Substitutions in a minibinder against a DUF3883 protein

The target was a bacterial DUF3883 domain-containing protein.

Target sequence: MSKRPEITKMLSLSIRRHINQRNDPRIYWAAEVTFDYGTSNAIRVDFMRFKPVNNTISGIEKGDFYCYEVKSSVEDFHSKNGHNFIGDFNYYVMTENVYRQVKNEIPYKVGVYVPGQKNCRGDWYELRSVKKAARKDRKRSVSEMLLMMFRSAAREIV

Starting binder: MRRLKALLEAFRRSNKNPRIVSFIRLLLIILDYLESSSDDDDEDDSARRDIAILDEEMPEMLAQ

Predicted complex (target, then binder):
């Protein structure tokens, strides 16, 4: 219980590094992205990554959004928050111990990353895929997804 | 929409973070597309609401 914030921090660092290991400016990502802001139906996605086919409007429209939800404990997994899988590919990020306990409760299309090899220079782990995500039909437009991703990314650096 | 594009261009020119600069370039492609398809495209209603949110918030971001 007293270690839960530390587990959340470790998992969050690990997924952040997984998304953008080389600080590549062509990787479009943001943390804590909110949708339906200012309404009672507002949702927050922990991490989002966008991969366009190319930088044309057609390539952007065909691009994929990857959404990630960090679950630091079984109690966290069973809470109502953090199950908003609005991307084209959607994942939980959790410890292997939590995964073993909730494995049969994970929606068919949702993938799972768990910590694997610890990075020797930091408090993060290389993530290992233990369940593959299946493509989901995304409901929100590319425009909405990117605008809200940018809002979060711009606020983080300021 | 025209105001948001101008604010994003100002932010892009003053910002030193290549990740944010690159992201702004991508957004400008989308906004140009939405502006050129100004006919009543129903898929853009939520995008227009989201544009209004950014339009309201961007001046504070630029001031910092």
């Amino acid at each position: 219980m007293s270690k839960r914030p530390e587990i959340t921090k470790m998992l969050s660092l690990s997924i952040r590094r997984h998304i953008n290991q080389r600080n590549d400016p062509r990787i479009y990502w943001a943390a804590e992205v909110t949708f339906d802001y200012g309404t009672s139906n507002a949702i927050r996605v922990d991490f989002m990554r966008f991969k366009p086919v190319n930088n044309t409007i057609s390539g952007i429209e065909k691009g994929d959004f990857y959404c990630y939800e960090v679950k630091s404990s079984v109690e966290d997994f069973h809470s109502k928050n953090g199950h908003n899988f609005i991307g084209d590919f959607n994942y939980y990020v959790m410890t292997e111990n939590v995964y073993r306990q909730v494995k049969n409760e994970i929606p068919y299309k949702v993938g799972v990353y768990v910590p694997g090899q610890k990075n020797c220079r930091g408090d993060w782990y290389e993530l290992r895929s233990v369940k593959k995500a299946a493509r989901k039909d995304r409901k929100r437009s590319v425009s909405e997804m990117l605008l809200m991703m940018f809002r979060s990314a711009a606020r983080e650096i300021v | 929409m025209r105001r948001l594009k101008a604010l994003l261009e100002a932010f892009r020119r003053s910002n030193k973070n290549p990740r944010i600069v690159s992201f702004i370039r991508l957004l400008l492609i989308i906004l140009d597309y939405l502006e050129s398809s100004s006919d009543d495209d129903d898929e853009d209603d939520s995008a227009r609401r989201d544009i209004a949110i950014l339009d309201e918030e961007m001046p504070e971001m630029l001031a910092q």

All structures and binding changes described here were computed by a model, and none was measured.

The first step made Asn17His/Met61Ile in the starting binder and was predicted to improve binding. Asn17, in a loop, had only grazed the target's Ile157, whereas histidine packed against it. In helix 3, Ile61 kept methionine's contact with target Ala154 and also reached Arg155 and Val158. Either substitution could have helped by covering more of this target helix, and the pair became the template, the design on which further changes were made.

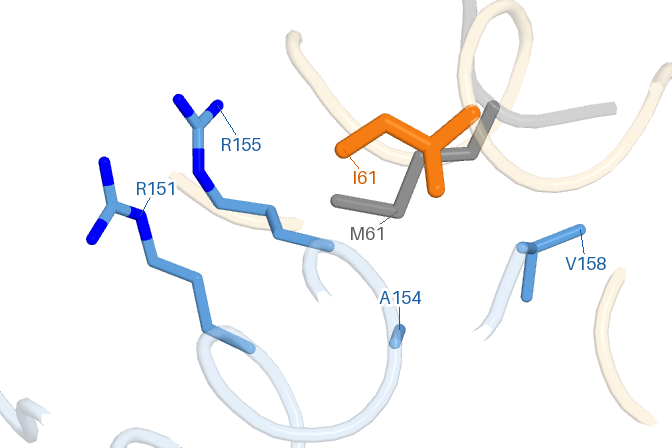
Met61Ile, with the old side chain in gray, the new one in orange, and target Arg151, Ala154, Arg155 and Val158 in blue. Here and below, any dashes link polar atoms that lie close in one sampled model; the text goes by what most predictions agree on, which may be fewer bonds.

Leu27Gly/Ala47Ser was strongly disfavored by the calculation, which could not place the binder with confidence. Leu27 in helix 2 had rested on the target's Leu146, Leu147 and Phe150, while Ala47 in helix 3 hardly met the target. Stripping the side chain from that hydrophobic patch was the likelier cause.

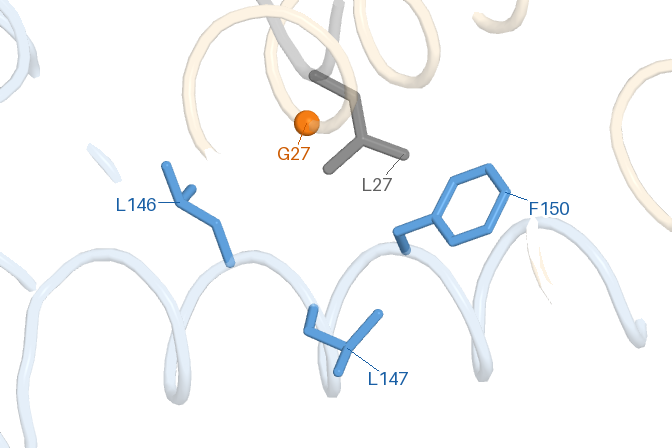
Leu27Gly beside target Leu146, Leu147 and Phe150.

Ile51Glu/Ile61Phe, both in helix 3, gave a much poorer predicted binder with no reliable bound structure. Glutamate put a charge where Ile51 had packed on target Leu147, and phenylalanine may have been too bulky for the space beside target Ala154, Arg155 and Val158.

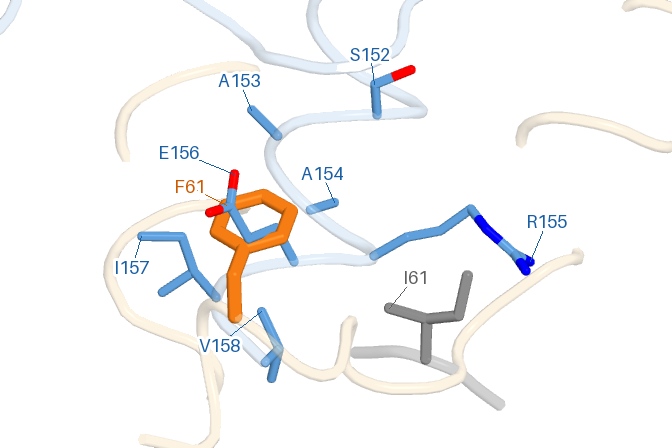
Ile61Phe, overlaid on the template's pose, near target Ala154, Arg155 and Val158.

For Leu26Ile/Ile53Ala, the predicted effect was strongly negative. In helix 2, Ile26 touched the same target residues as leucine had: Tyr28, Phe50, Ile60 and Leu146. In helix 3, Ala53 lost the contact with target Tyr37, and the binder's Ile30, Asp50 and Met58 also gave up some packing. The shorter side chain at 53 or the altered branching at 26 may have loosened the fit.

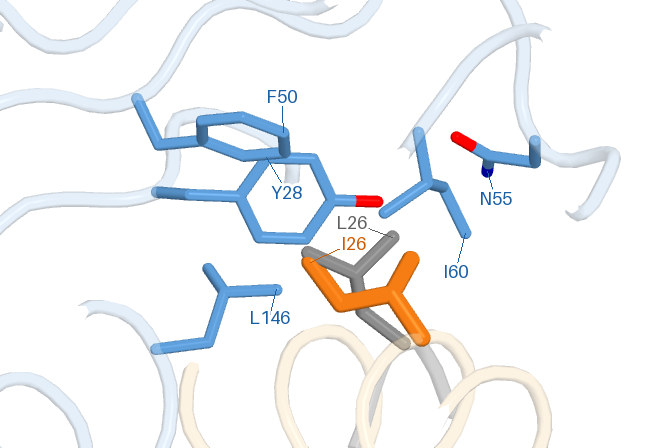
Leu26Ile among target Tyr28, Phe50, Ile60 and Leu146.

The next step, Leu27Tyr/Ile29Phe, was predicted to destabilize the complex severely and left the binder's position uncertain. Leu27 had occupied the patch around target Leu147, and Ile29 had lain against target Asn55, Ile57 and Ile60. Larger, rigid aromatic rings may have kept helix 2 from settling onto these surfaces.

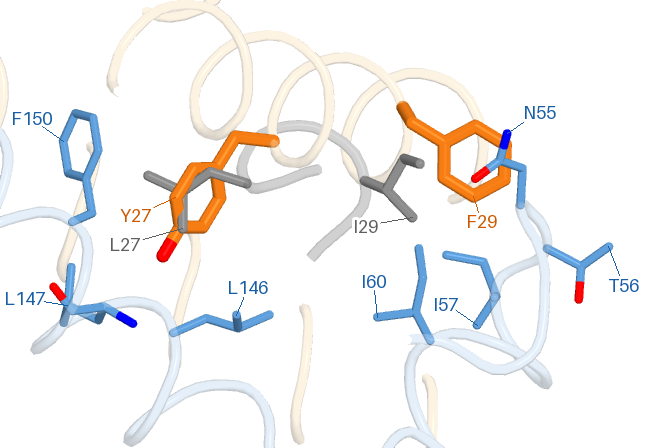
Leu27Tyr/Ile29Phe with target Asn55, Ile57, Ile60, Leu146, Leu147 and Phe150.

Ile51Tyr, made alone, was predicted to impair binding greatly. Isoleucine had packed on target Leu147, but with tyrosine no convincing complex emerged. Together with the earlier glutamate variant, this suggested that the position suited a compact, nonpolar side chain.

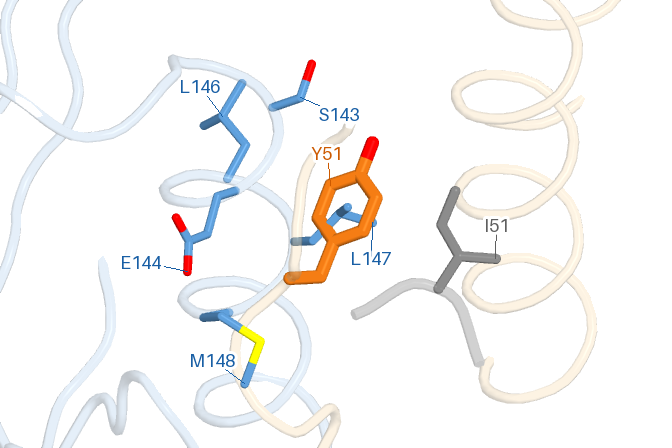
Ile51Tyr, superimposed on the template's pose, near target Ser143, Glu144 and Leu147.

His17Phe/Ser22Met was heavily disfavored by the calculation, with no dependable placement on the target. His17 had packed on target Ile157, and Ser22 in helix 2 had made a hydrogen bond to the backbone of target Pro25. Both substitutions replaced polar groups with larger, greasier ones, but their effects could not be separated.

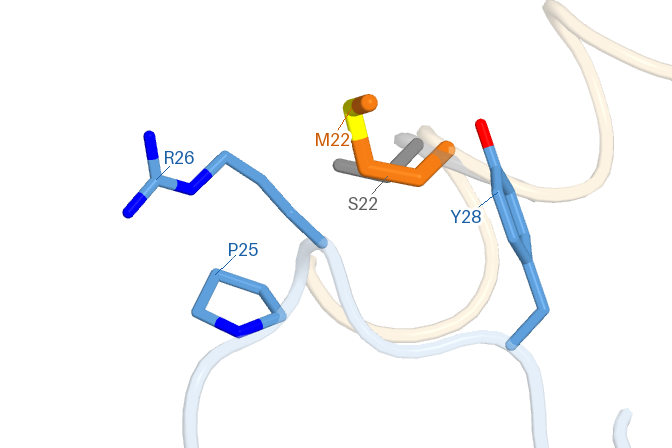
Ser22Met next to target Pro25, Arg26 and Tyr28.

Met58Val, in helix 3, had a large negative predicted effect. Methionine had reached the target's Phe150, Arg151 and Ala154, whereas valine only brushed Phe150, and the binder's Ile20 lost its own contact with that ring. Valine was probably too short to fill the space, and its branching near the backbone is also less suited to a helix.

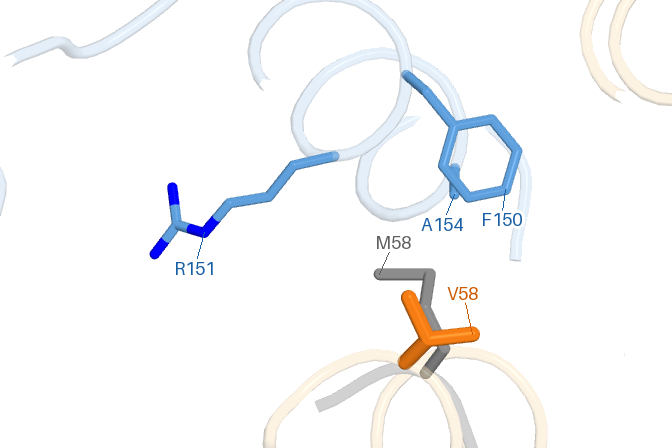
Met58Val facing target Phe150, Arg151 and Ala154.

With Phe23Asn/Asp50Ala, the design became a far poorer predicted binder and could not be positioned reliably. Phe23 in helix 2 had nestled among target Tyr28, Leu146, Met149, Phe150 and Ala153, a hydrophobic site that a small amide would fill badly. Asp50 in helix 3 had touched target Leu147 and Met148, close to the like charge of Glu144. Losing the aromatic ring seemed the more plausible problem.

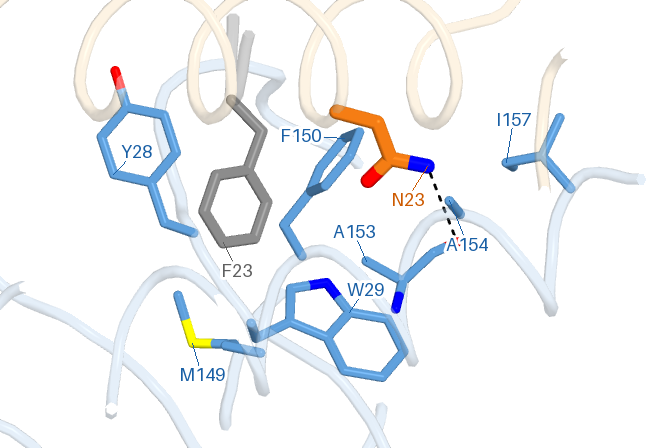
Phe23Asn surrounded by target Tyr28, Met149, Phe150 and Ala153.

Leu26Tyr was predicted to destabilize the complex sharply, and no trustworthy arrangement was found. Leucine had fitted between target Tyr28, Phe50, Ile60 and Leu146. That pocket probably had little room for a ring tipped with a polar hydroxyl.

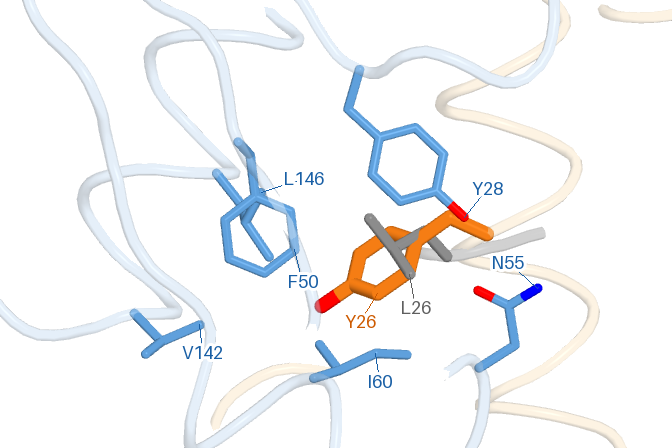
Leu26Tyr with target Tyr28, Phe50, Ile60 and Leu146.

Ile20Met/Glu43Ser was disfavored by the calculation. In helix 2, Met20 kept isoleucine's contacts with target Phe150, Ala153 and Ile157 and added Ala154, while loop position 43 had no lasting contact in either form. The binder's Asp50 slipped off target Leu147, but the contacts did not clearly explain the result.

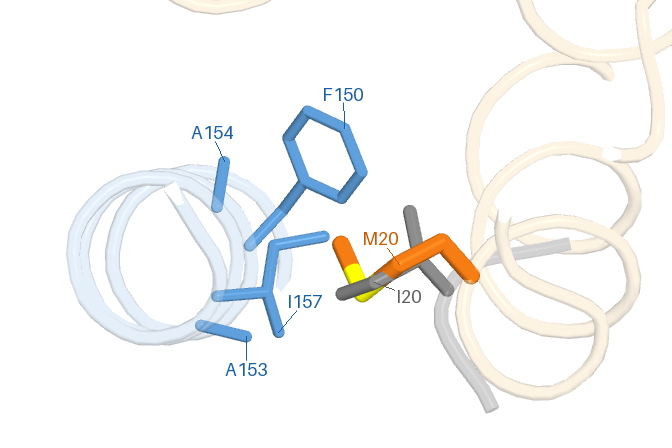
Ile20Met against target Phe150, Ala153, Ala154 and Ile157.

Leu26Ile/Ile61Gly was predicted to impair binding severely, leaving the bound structure unresolved. Glycine removed the side chain that had covered target Ala154, Arg155 and Val158, and it tends to weaken helices. Leu26Ile, in the pocket by target Phe50, had now appeared in two strongly disfavored pairs, so it may have contributed too.

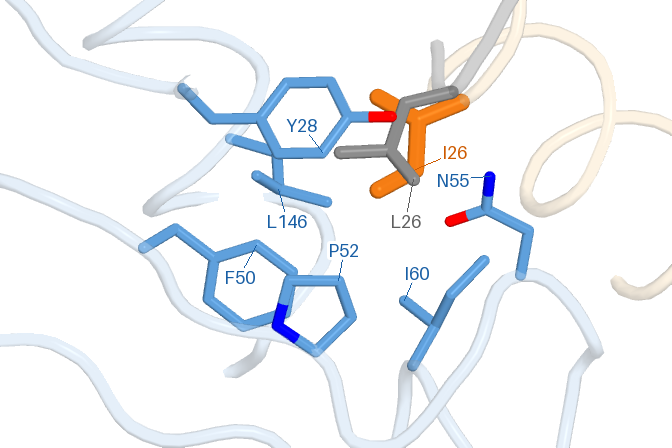
Leu26Ile near target Tyr28, Phe50, Pro52, Ile60 and Leu146.

Ile30Leu, in helix 2, was favored by the calculation and joined the template. Isoleucine had touched target Ile60, Ser143 and Leu146, and leucine kept only Ser143 and Leu146, so added contacts did not account for the gain. Leucine's greater preference for helices, or an easier fit of its shape, might have been responsible.

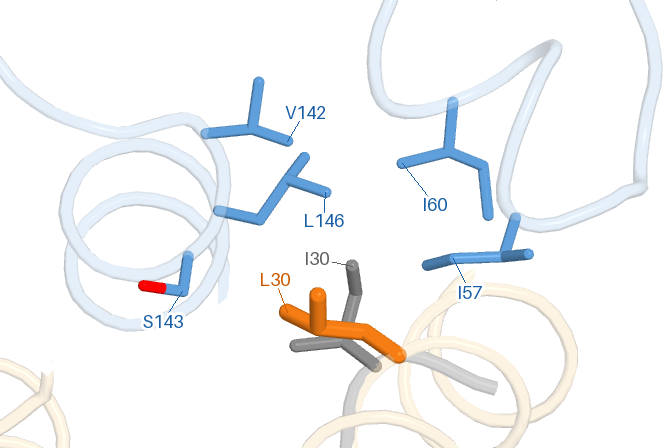
Ile30Leu beside target Ile60, Ser143 and Leu146.

For Ser46Gly, in helix 3, the predicted effect was about neutral. Neither residue made a persistent contact with the target, which probably explained the indifference. The template kept its serine.

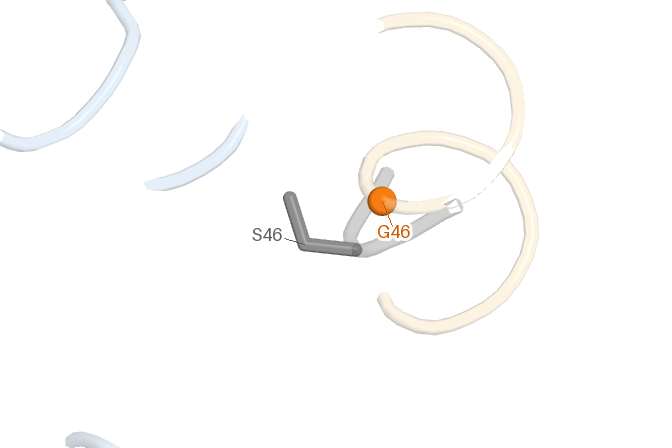
Ser46Gly, with no target residue near enough to be drawn.

Leu26Val/Met58Glu produced a much poorer predicted binder whose placement was uncertain. Valine would fill less of the pocket lined by target Tyr28 and Phe50, and glutamate brought a charge to where Met58 had lain on target Phe150 and Ala154. Either could have disrupted the hydrophobic packing.

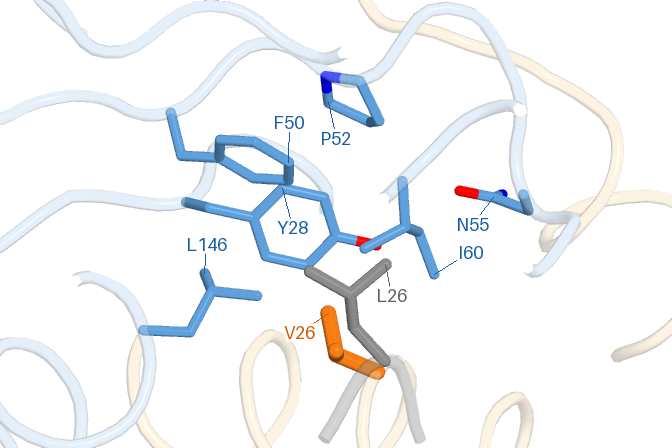
Leu26Val among target Tyr28, Phe50, Ile60 and Leu146.

The calculation strongly disfavored Arg19Phe/Leu30Lys and gave it no credible bound structure. Arg19 in helix 2 had lain against target Pro25 and Trp29 and hydrogen-bonded to the Trp29 backbone, while Leu30 had met target Ser143 and Leu146. Phenylalanine's side chain cannot donate such a bond, and lysine's charge may have been unwelcome beside a target leucine.

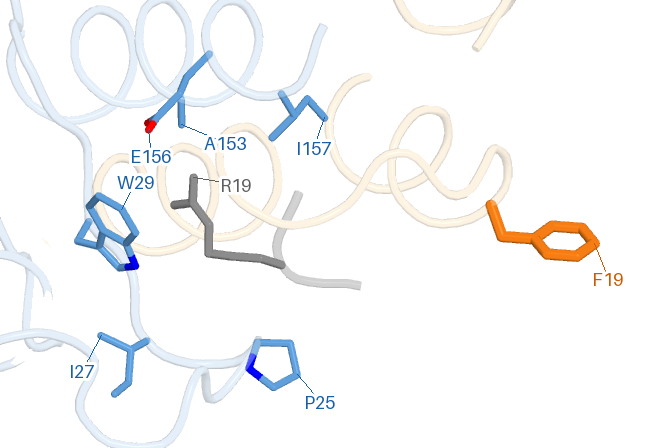
Arg19Phe, overlaid on the template's pose, with target Pro25, Trp29 and Glu156.

Arg19Gln/Tyr33Ile was predicted to destabilize the complex greatly, and the binder had no well-defined position. Glutamine can form hydrogen bonds but may have lacked arginine's reach toward target Trp29. Farther along helix 2, isoleucine replaced the ring that had rested on target Ile57, an equally possible cause.

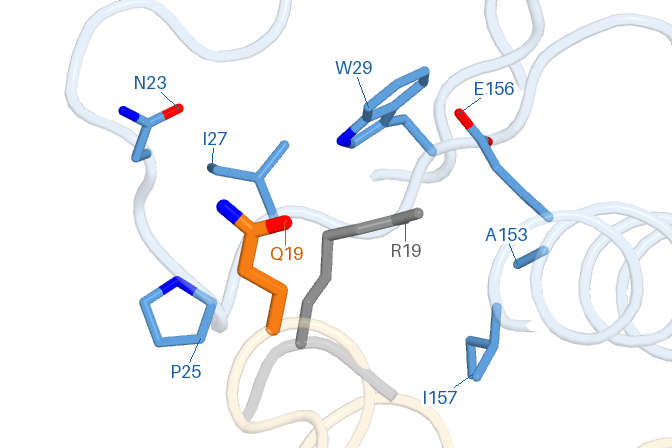
Arg19Gln near target Pro25, Trp29 and Glu156.

The predicted effect of Phe23Asp/Leu30Met was strongly negative, with no reliable complex. Methionine was a fairly conservative replacement beside target Ser143 and Leu146. Aspartate, however, put a charge into the hydrophobic site around target Met149 and Phe150, making it the likelier cause and echoing the asparagine variant.

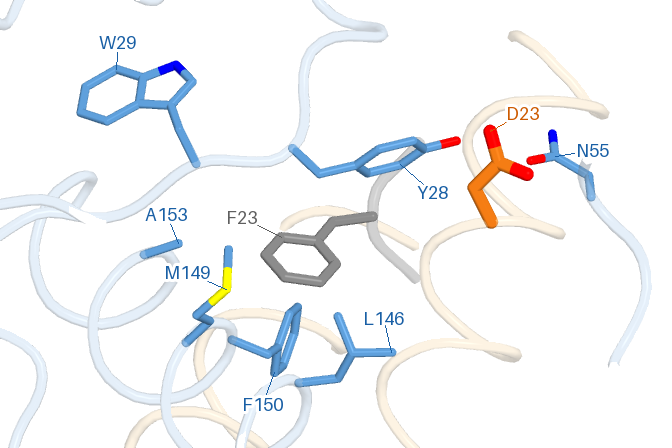
Phe23Asp, superimposed on the template's pose, among target Tyr28, Leu146, Met149 and Phe150.

Ser22Arg/Asp50Ala was predicted to stabilize the complex and was carried forward. Arg22 traded serine's hydrogen bond to the backbone of target Pro25 for packing on that residue. Ala50 still touched target Leu147 and Met148 but no longer held a negative charge beside Glu144. The binder's Ser46 and Ile53 also gained contacts with target Glu144 and Tyr37, respectively. Relief of charge repulsion was a plausible explanation, although neither substitution was tested alone. The result also pointed to Phe23Asn as the trouble in the earlier pairing with Asp50Ala.

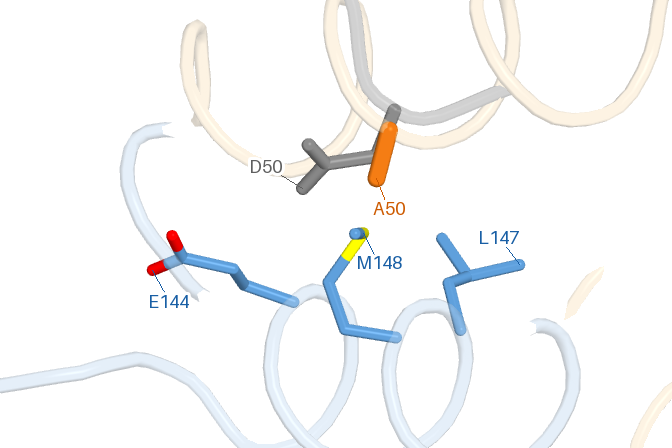
Asp50Ala beside target Glu144, Leu147 and Met148.

The best design overall carried Asn17His/Ser22Arg/Ile30Leu/Asp50Ala/Met61Ile. It was a far better predicted binder than the starting sequence, and its interface was modelled with confidence.

Final binder: MRRLKALLEAFRRSNKHPRIVRFIRLLLILLDYLESSSDDDDEDDSARRAIAILDEEMPEILAQ

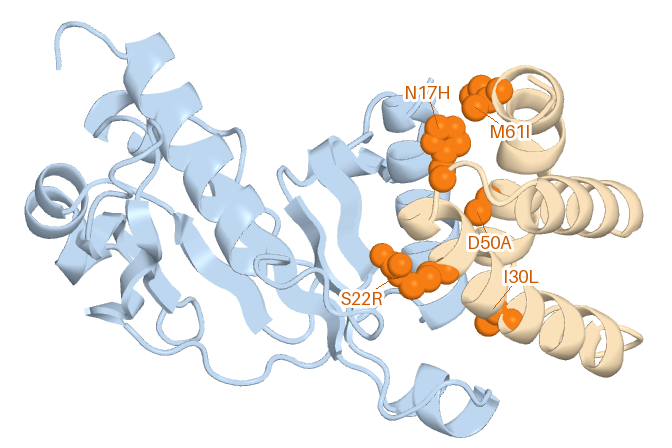
The final complex, with the target in pale blue, the binder in pale orange and the side chains changed from the start as orange spheres.

Against this target, the predictions favored a closely fitted hydrophobic face built from binder helices 2 and 3. Helix 2 did best with an aromatic Phe23 and leucines at 26, 27 and 30, together covering target Tyr28, Phe50, Leu146, Leu147 and Phe150. Helix 3 did best with a compact Ile51 on target Leu147 and a long Met58 reaching target Phe150 and Ala154. Single substitutions supported the choices at 26, 30, 51 and 58, while the others were inferred from pairs.

Around that core, also on paired evidence, the predictions favored His17 and Ile61 against target Ile157 and Val158, Arg19 bonding to the target's Trp29 backbone and forming a salt bridge with Glu156, Arg22 on target Pro25, and a small, uncharged residue at 50 near target Glu144. They argued against tyrosine at 26 or 51, a short side chain at 58, and variants that put glycine, polar groups or charges into the hydrophobic face.